Engineer: The target is hydrogenase maturation factor HypA from Chloroflexota: MTIARSIIDIAIAAAEKAGARRVTRVNVIAGELRGIIPLQLTYCFGLMAENTIASGAQLGLEIVPVSGKCRRCDETFVVKEYRYICPKCQSEDVQTVSGTELRVKDIEVE

The starting nanobody, numbered sequentially rather than by an antibody scheme, is: QVQLVESGGALVQPGGSLRLSCAASGFTFSTSMMDWYRQAPGKEREWVAGIYPISGSTSYEDSVKGRFTISRDDARNTVYLQMNSLKPEDTAVYYCAKPKFSYDLPMEFYWGQGTQVTVSS

Analyst: All structures and binding outcomes here are computed predictions, not measurements.

Engineer: What does M33H do in the binder's CDR1?

Analyst: It ranks lower than the starting design, which remains the baseline. Met33 rests against the target's helical Asp9, whereas the histidine candidate has no reliably modelled complex. A rigid, polar ring may fit less well than a flexible chain.

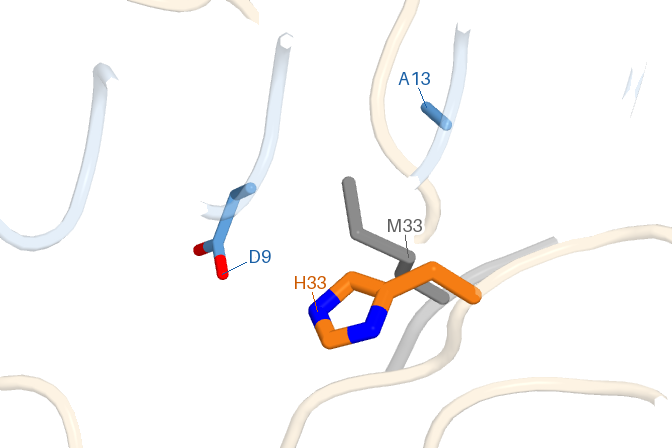
M33H beside target Asp9 and Ala13, with the old side chain gray, the new one orange and target residues blue. Throughout, dashed lines are the polar contacts of just the one model drawn; the text follows the consensus of the predictions, so the two can differ.

Engineer: How about L105W, in CDR3?

Analyst: Predicted binding is weaker. Leu105 nestles among the target's Ser6, Ile10, Leu102 and Arg103, and its backbone hydrogen-bonds to that of Leu102. Tryptophan yields no dependable placement, plausibly because it is too bulky for that space.

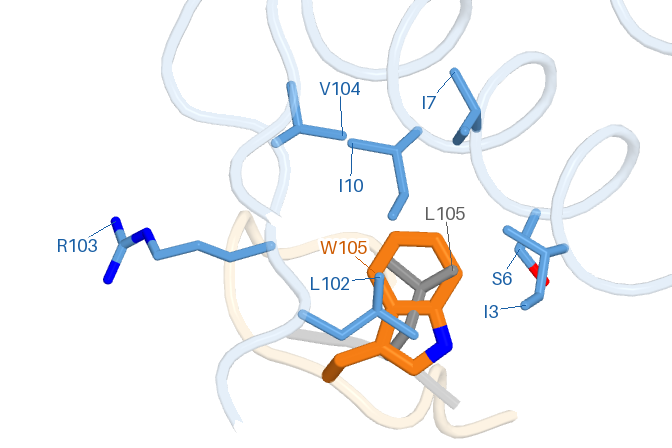
L105W among target Ser6, Ile10, Leu102 and Arg103.

Engineer: And S102D, in the same loop?

Analyst: That candidate ranks lower. Ser102 only grazes the target's Ile10, and the arrangement with aspartate is uncertain, so the contacts don't explain the drop.

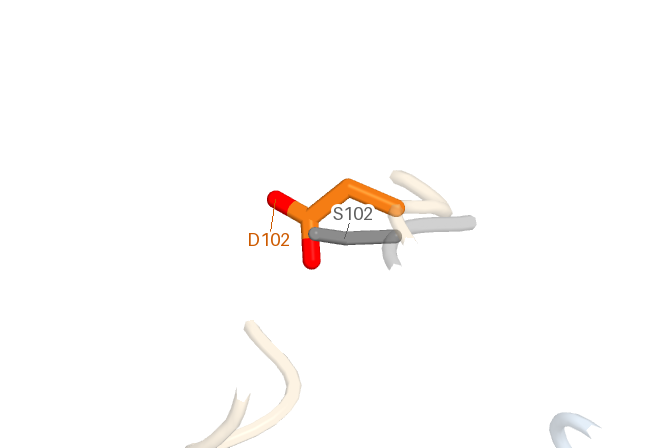
S102D, with no target residue near enough to be drawn.

Engineer: What happens with I54R in CDR2?

Analyst: Predicted binding is stronger, and I54R enters the baseline. Isoleucine hardly reaches the target's Glu16, but arginine lies against it, forms a salt bridge with it and hydrogen-bonds to the backbone of target Ala20. A long, positive side chain appears to suit this acidic spot. The binder's Ser57 also gains a hydrogen bond to the backbone of target Asn51.

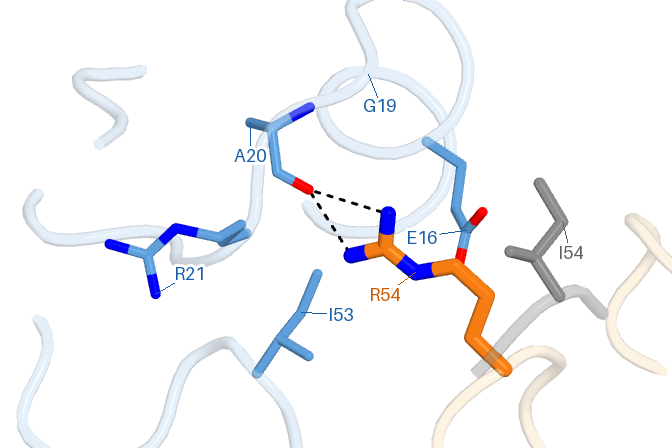
I54R near target Glu16, Ala20 and Arg21.

Engineer: Suppose that position becomes glycine, R54G?

Analyst: It ranks far lower, so Arg54 stays. Glycine has no side chain to reach the target's Glu16 or Ala20, and it may also loosen the loop. No convincing complex emerges.

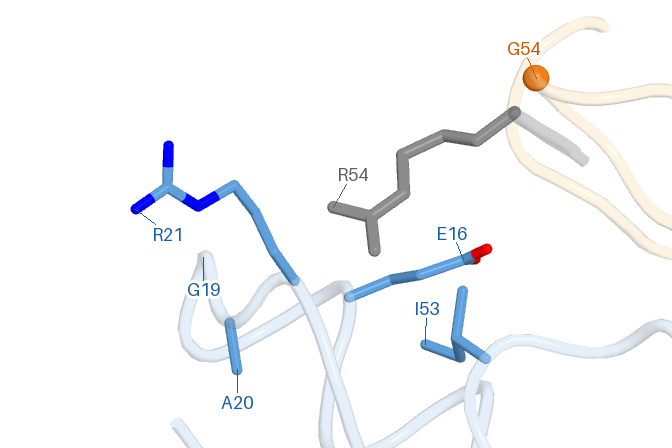
R54G near target Glu16, Ala20 and Arg21.

Engineer: Back in CDR1, how does M33Y fare?

Analyst: Predicted binding is much weaker. In this baseline, Met33 lies across the target's Asp9, Ile12 and Ala13. Tyrosine's contacts are unresolved, but its broad ring could crowd that helix face.

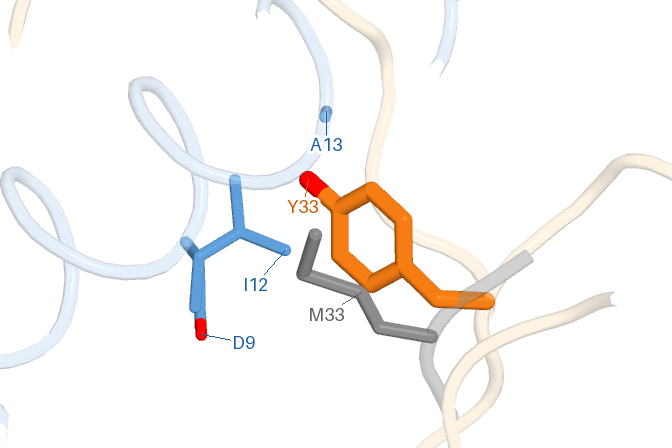
M33Y beside target Asp9, Ile12 and Ala13.

Engineer: What about Y103N in CDR3?

Analyst: It ranks far below the baseline. Tyr103 presses against the target's Ile10, Ala14 and Val104, with a backbone-to-backbone hydrogen bond to Val104. The candidate cannot be placed reliably. Asparagine could in principle keep the backbone bond, so losing the ring's cover of a nonpolar patch is the likelier cause.

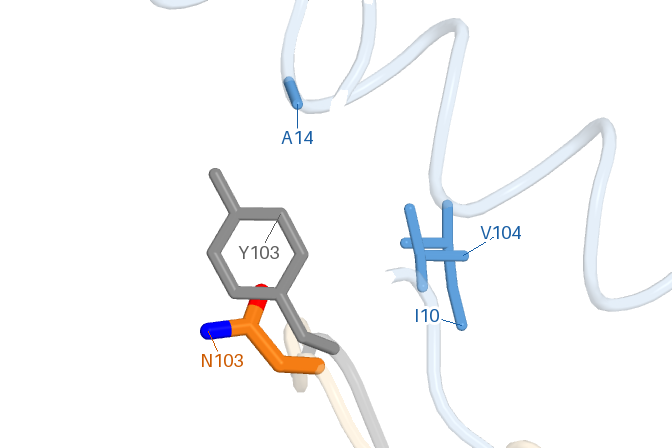
Y103N with target Ile10, Ala14 and Val104.

Engineer: F101Y adds a hydroxyl in CDR3. What follows?

Analyst: Much weaker predicted binding. Phe101 sits on the target's Ala13 and Ala14, and the tyrosine version has no trustworthy pose. Alanine side chains offer no hydrogen-bond partner, so the hydroxyl may be costly to bury, or simply lack room.

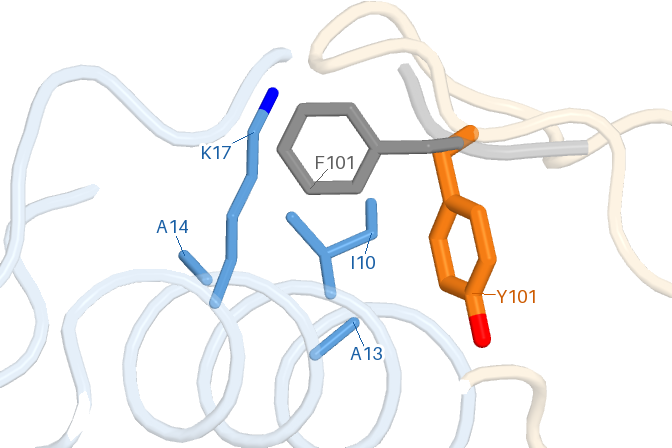
F101Y with target Ile10, Ala13, Ala14 and Lys17.

Engineer: And removing the CDR1 side chain with M33G?

Analyst: This ranks lower. The complex is uncertain, but glycine cannot replace methionine's packing against target Asp9, Ile12 and Ala13. Together with histidine and tyrosine, it suggests a space best filled by something pliable.

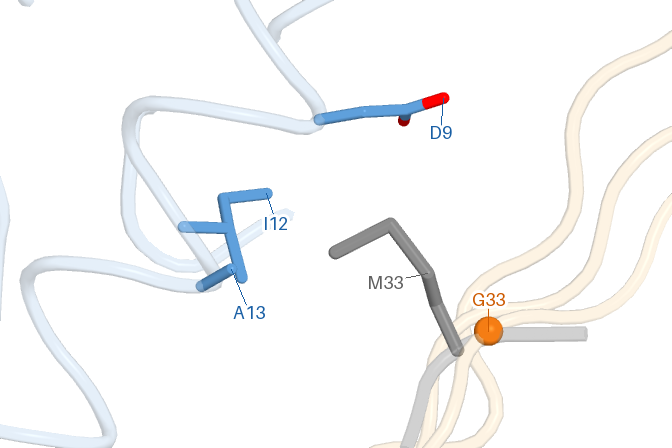
M33G beside target Asp9, Ile12 and Ala13.

Engineer: Where does F101V land?

Analyst: Lower than the baseline. Valine is still nonpolar, but probably too short to cover the target's Ala13 and Ala14 as the ring does. The prediction leaves its placement in doubt.

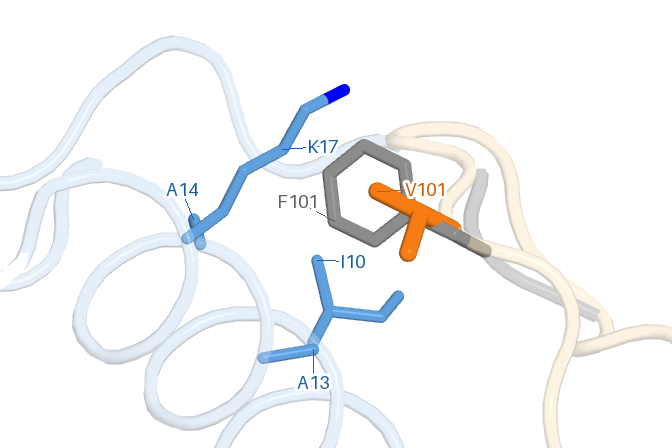
F101V with target Ile10, Ala13, Ala14 and Lys17.

Engineer: What is the effect of P53Y in CDR2?

Analyst: Binding is predicted to be far weaker. Pro53 leans on the target's Glu16, while tyrosine gives no well-defined complex. Proline restricts the backbone, which may help aim the binder's neighboring Arg54.

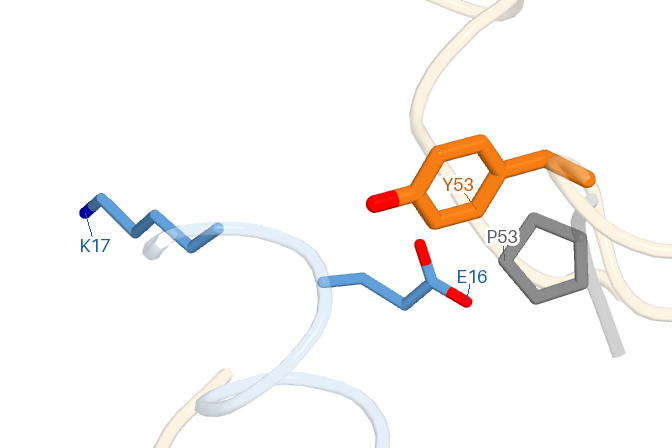
P53Y beside target Glu16 and Lys17.

Engineer: How does R54N compare?

Analyst: It ranks much lower, with no credible binding arrangement. Asparagine can hydrogen-bond, but being neutral it cannot replace arginine's salt bridge to target Glu16, and it is probably too short to reach the backbone of target Ala20.

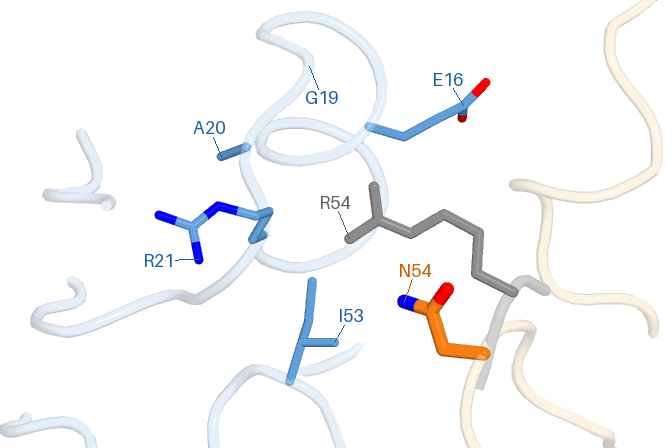
R54N near target Glu16, Ala20 and Arg21.

Engineer: D104E lengthens an acidic side chain in CDR3. How does it do?

Analyst: It ranks higher, so the baseline now carries I54R and D104E. Asp104 only skims the target's Ile10, Leu102 and Arg103, whereas glutamate settles against Arg103. The extra methylene seems to supply the reach. Opposite charges may help too, although no salt bridge is modelled.

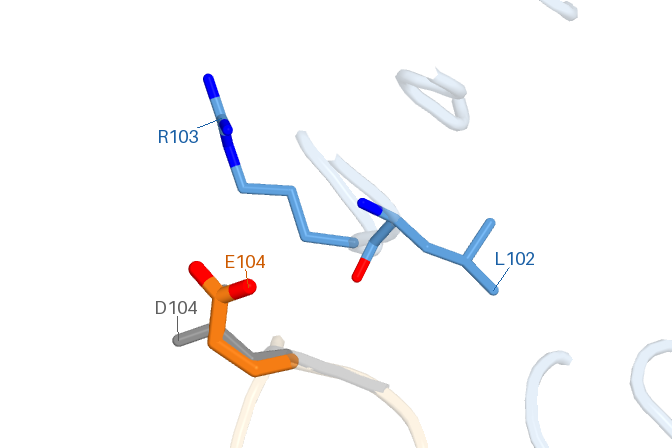
D104E beside target Leu102 and Arg103.

Engineer: What does Y52K do in CDR2?

Analyst: It greatly weakens predicted binding. Tyr52 hydrogen-bonds to the target's Asp9 and fits against Asp9, Ile12 and Thr52. Lysine could in principle pair with that aspartate, but no reliable pose supports this. Charge alone seems a poor replacement for the ring and hydroxyl.

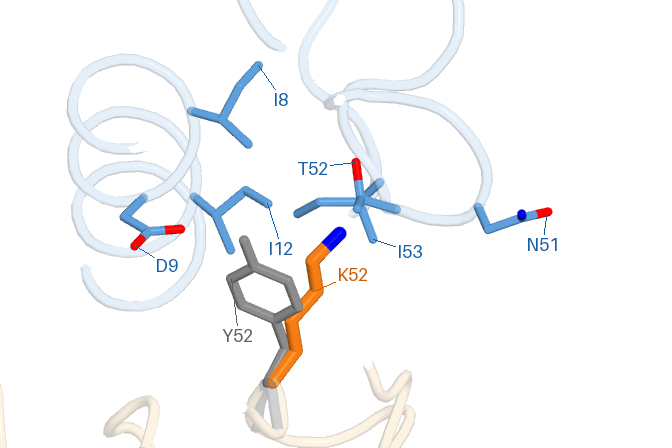
Y52K laid onto the earlier design's pose, near target Asp9, Ile12 and Thr52.

Engineer: And an acid in CDR3, with F101D?

Analyst: The candidate ranks lower. Phe101 now contacts the target's Ala13, Ala14 and Lys17, and aspartate trades that packing for a salt bridge with Lys17. The ion pair apparently doesn't repay the lost nonpolar contact.

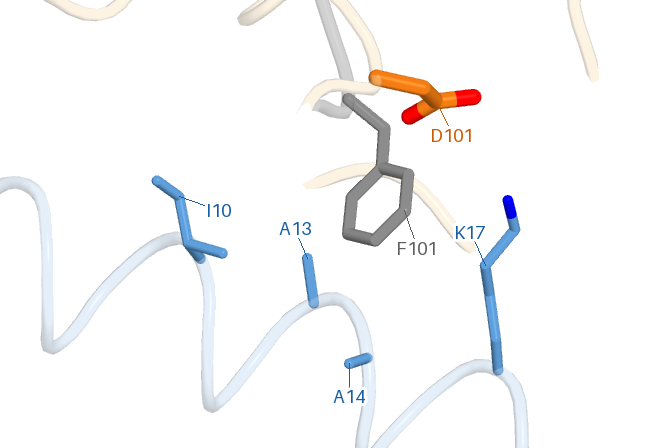
F101D with target Ile10, Ala13, Ala14 and Lys17.

Engineer: How does R54N fare now that the baseline includes D104E?

Analyst: Predicted binding is again far weaker. Asparagine just brushes the target's Glu16, without the salt bridge or the hydrogen bond to target Ala20. The binder's Tyr52 also loses its packing with target Thr52, and its Phe101 with target Lys17, suggesting that Arg54 helps seat the wider interface.

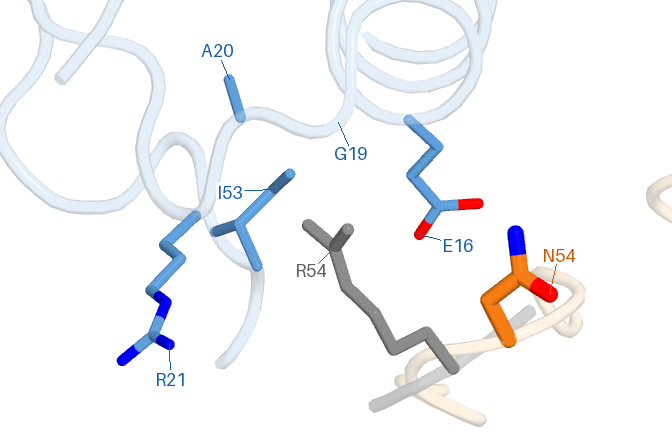
R54N with target Glu16, Ala20 and Arg21.

Engineer: What about F109Y, further along CDR3?

Analyst: It ranks far lower. Phe109 has no consistent contact with the target, and tyrosine makes only a glancing one with target Asp9. Meanwhile, the binder's Phe101 loses its packing against target Lys17. The loop may shift, but these contacts don't fully explain so large a drop.

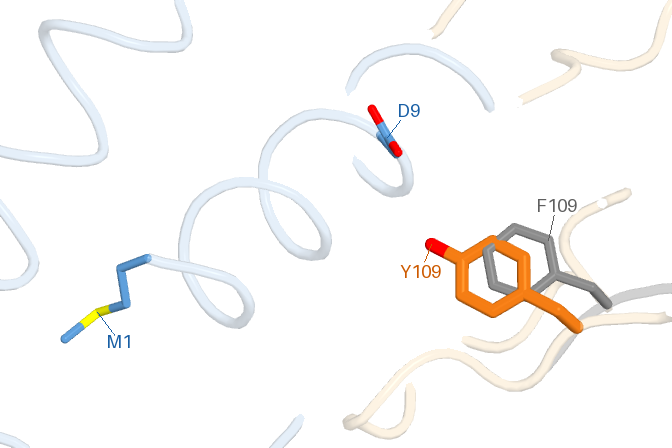
F109Y near target Met1 and Asp9.

Engineer: Y52F removes a hydroxyl in CDR2. What is the result?

Analyst: Predicted binding is much weaker, and the pose becomes uncertain. Phenylalanine retains the ring but cannot make tyrosine's hydrogen bond to target Asp9. That points to the hydroxyl, and the lysine result suggests that not just any donor will do.

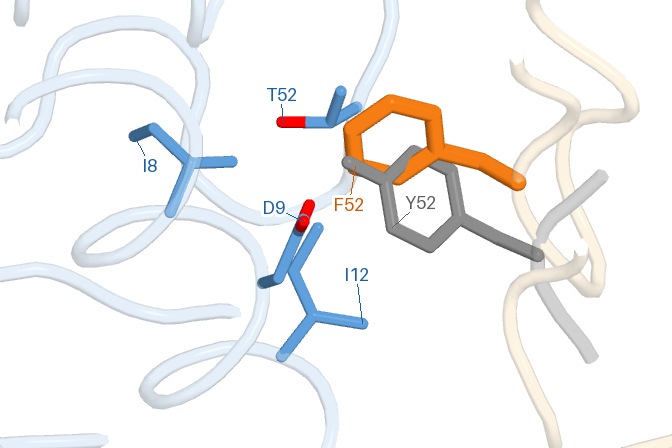
Y52F with target Ile8, Asp9, Ile12 and Thr52.

Engineer: And P99L, near the start of CDR3?

Analyst: This substitution ranks higher and joins the baseline. Pro99 has no persistent target contact, while leucine lightly touches the target's Asp9 and Ala13. The binder's Ser57 gains packing against target Asn51, and its Tyr103 loses packing against target Ile10. Replacing proline may let the loop settle differently, but the contacts give no clear cause.

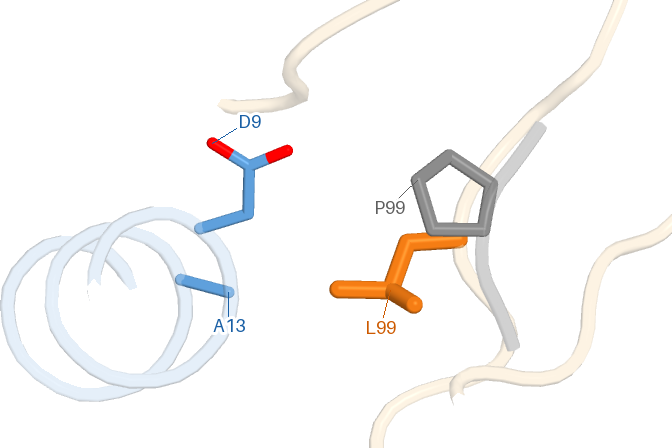
P99L near target Asp9 and Ala13.

Engineer: Which design is best overall?

Analyst: The one carrying I54R, D104E and P99L: QVQLVESGGALVQPGGSLRLSCAASGFTFSTSMMDWYRQAPGKEREWVAGIYPRSGSTSYEDSVKGRFTISRDDARNTVYLQMNSLKPEDTAVYYCAKLKFSYELPMEFYWGQGTQVTVSS

It ranks far higher than the start, and its predicted interface is moderately confident.

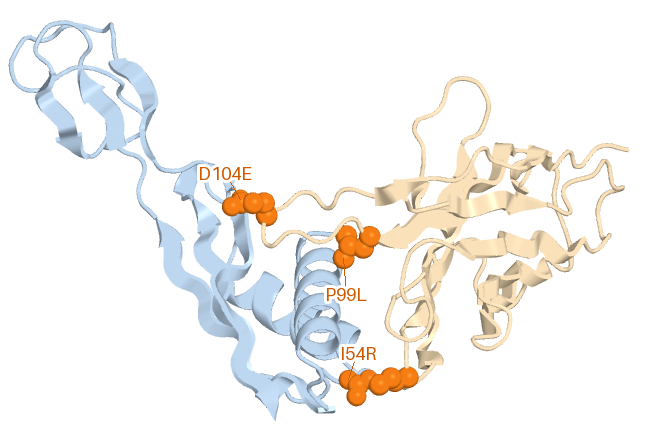
The whole final complex, with the target pale blue, the binder pale orange and side chains that differ from the start as orange spheres.

Engineer: So what does this target want from a binder?

Analyst: The predictions favor close nonpolar packing along the target helix from Ser6 to Lys17, with well-placed polar partners. On the binder, that means flexible Met33, aromatic Phe101 and Tyr103, and medium-sized Leu105, the last two also pairing backbones with target Val104 and Leu102. The favored polar partners are Tyr52 for target Asp9, the long, positive Arg54 for target Glu16, and Glu104 for target Arg103. Leucine is preferred over proline at binder position 99.

The binder's Met107 also lies on the helix, and its framework Asp35 and Trp47 meet target Arg5 through a salt bridge and packing, though no candidate tests these positions.

The predictions disfavor rings or glycine at binder position 33, bulky aromatics at 53 and 105, short neutral residues at 54, smaller side chains at 101 and 103, lysine at 52 and aspartate at 102. Even a single hydroxyl matters: they favor keeping it at 52 and leaving it off at 101 and 109.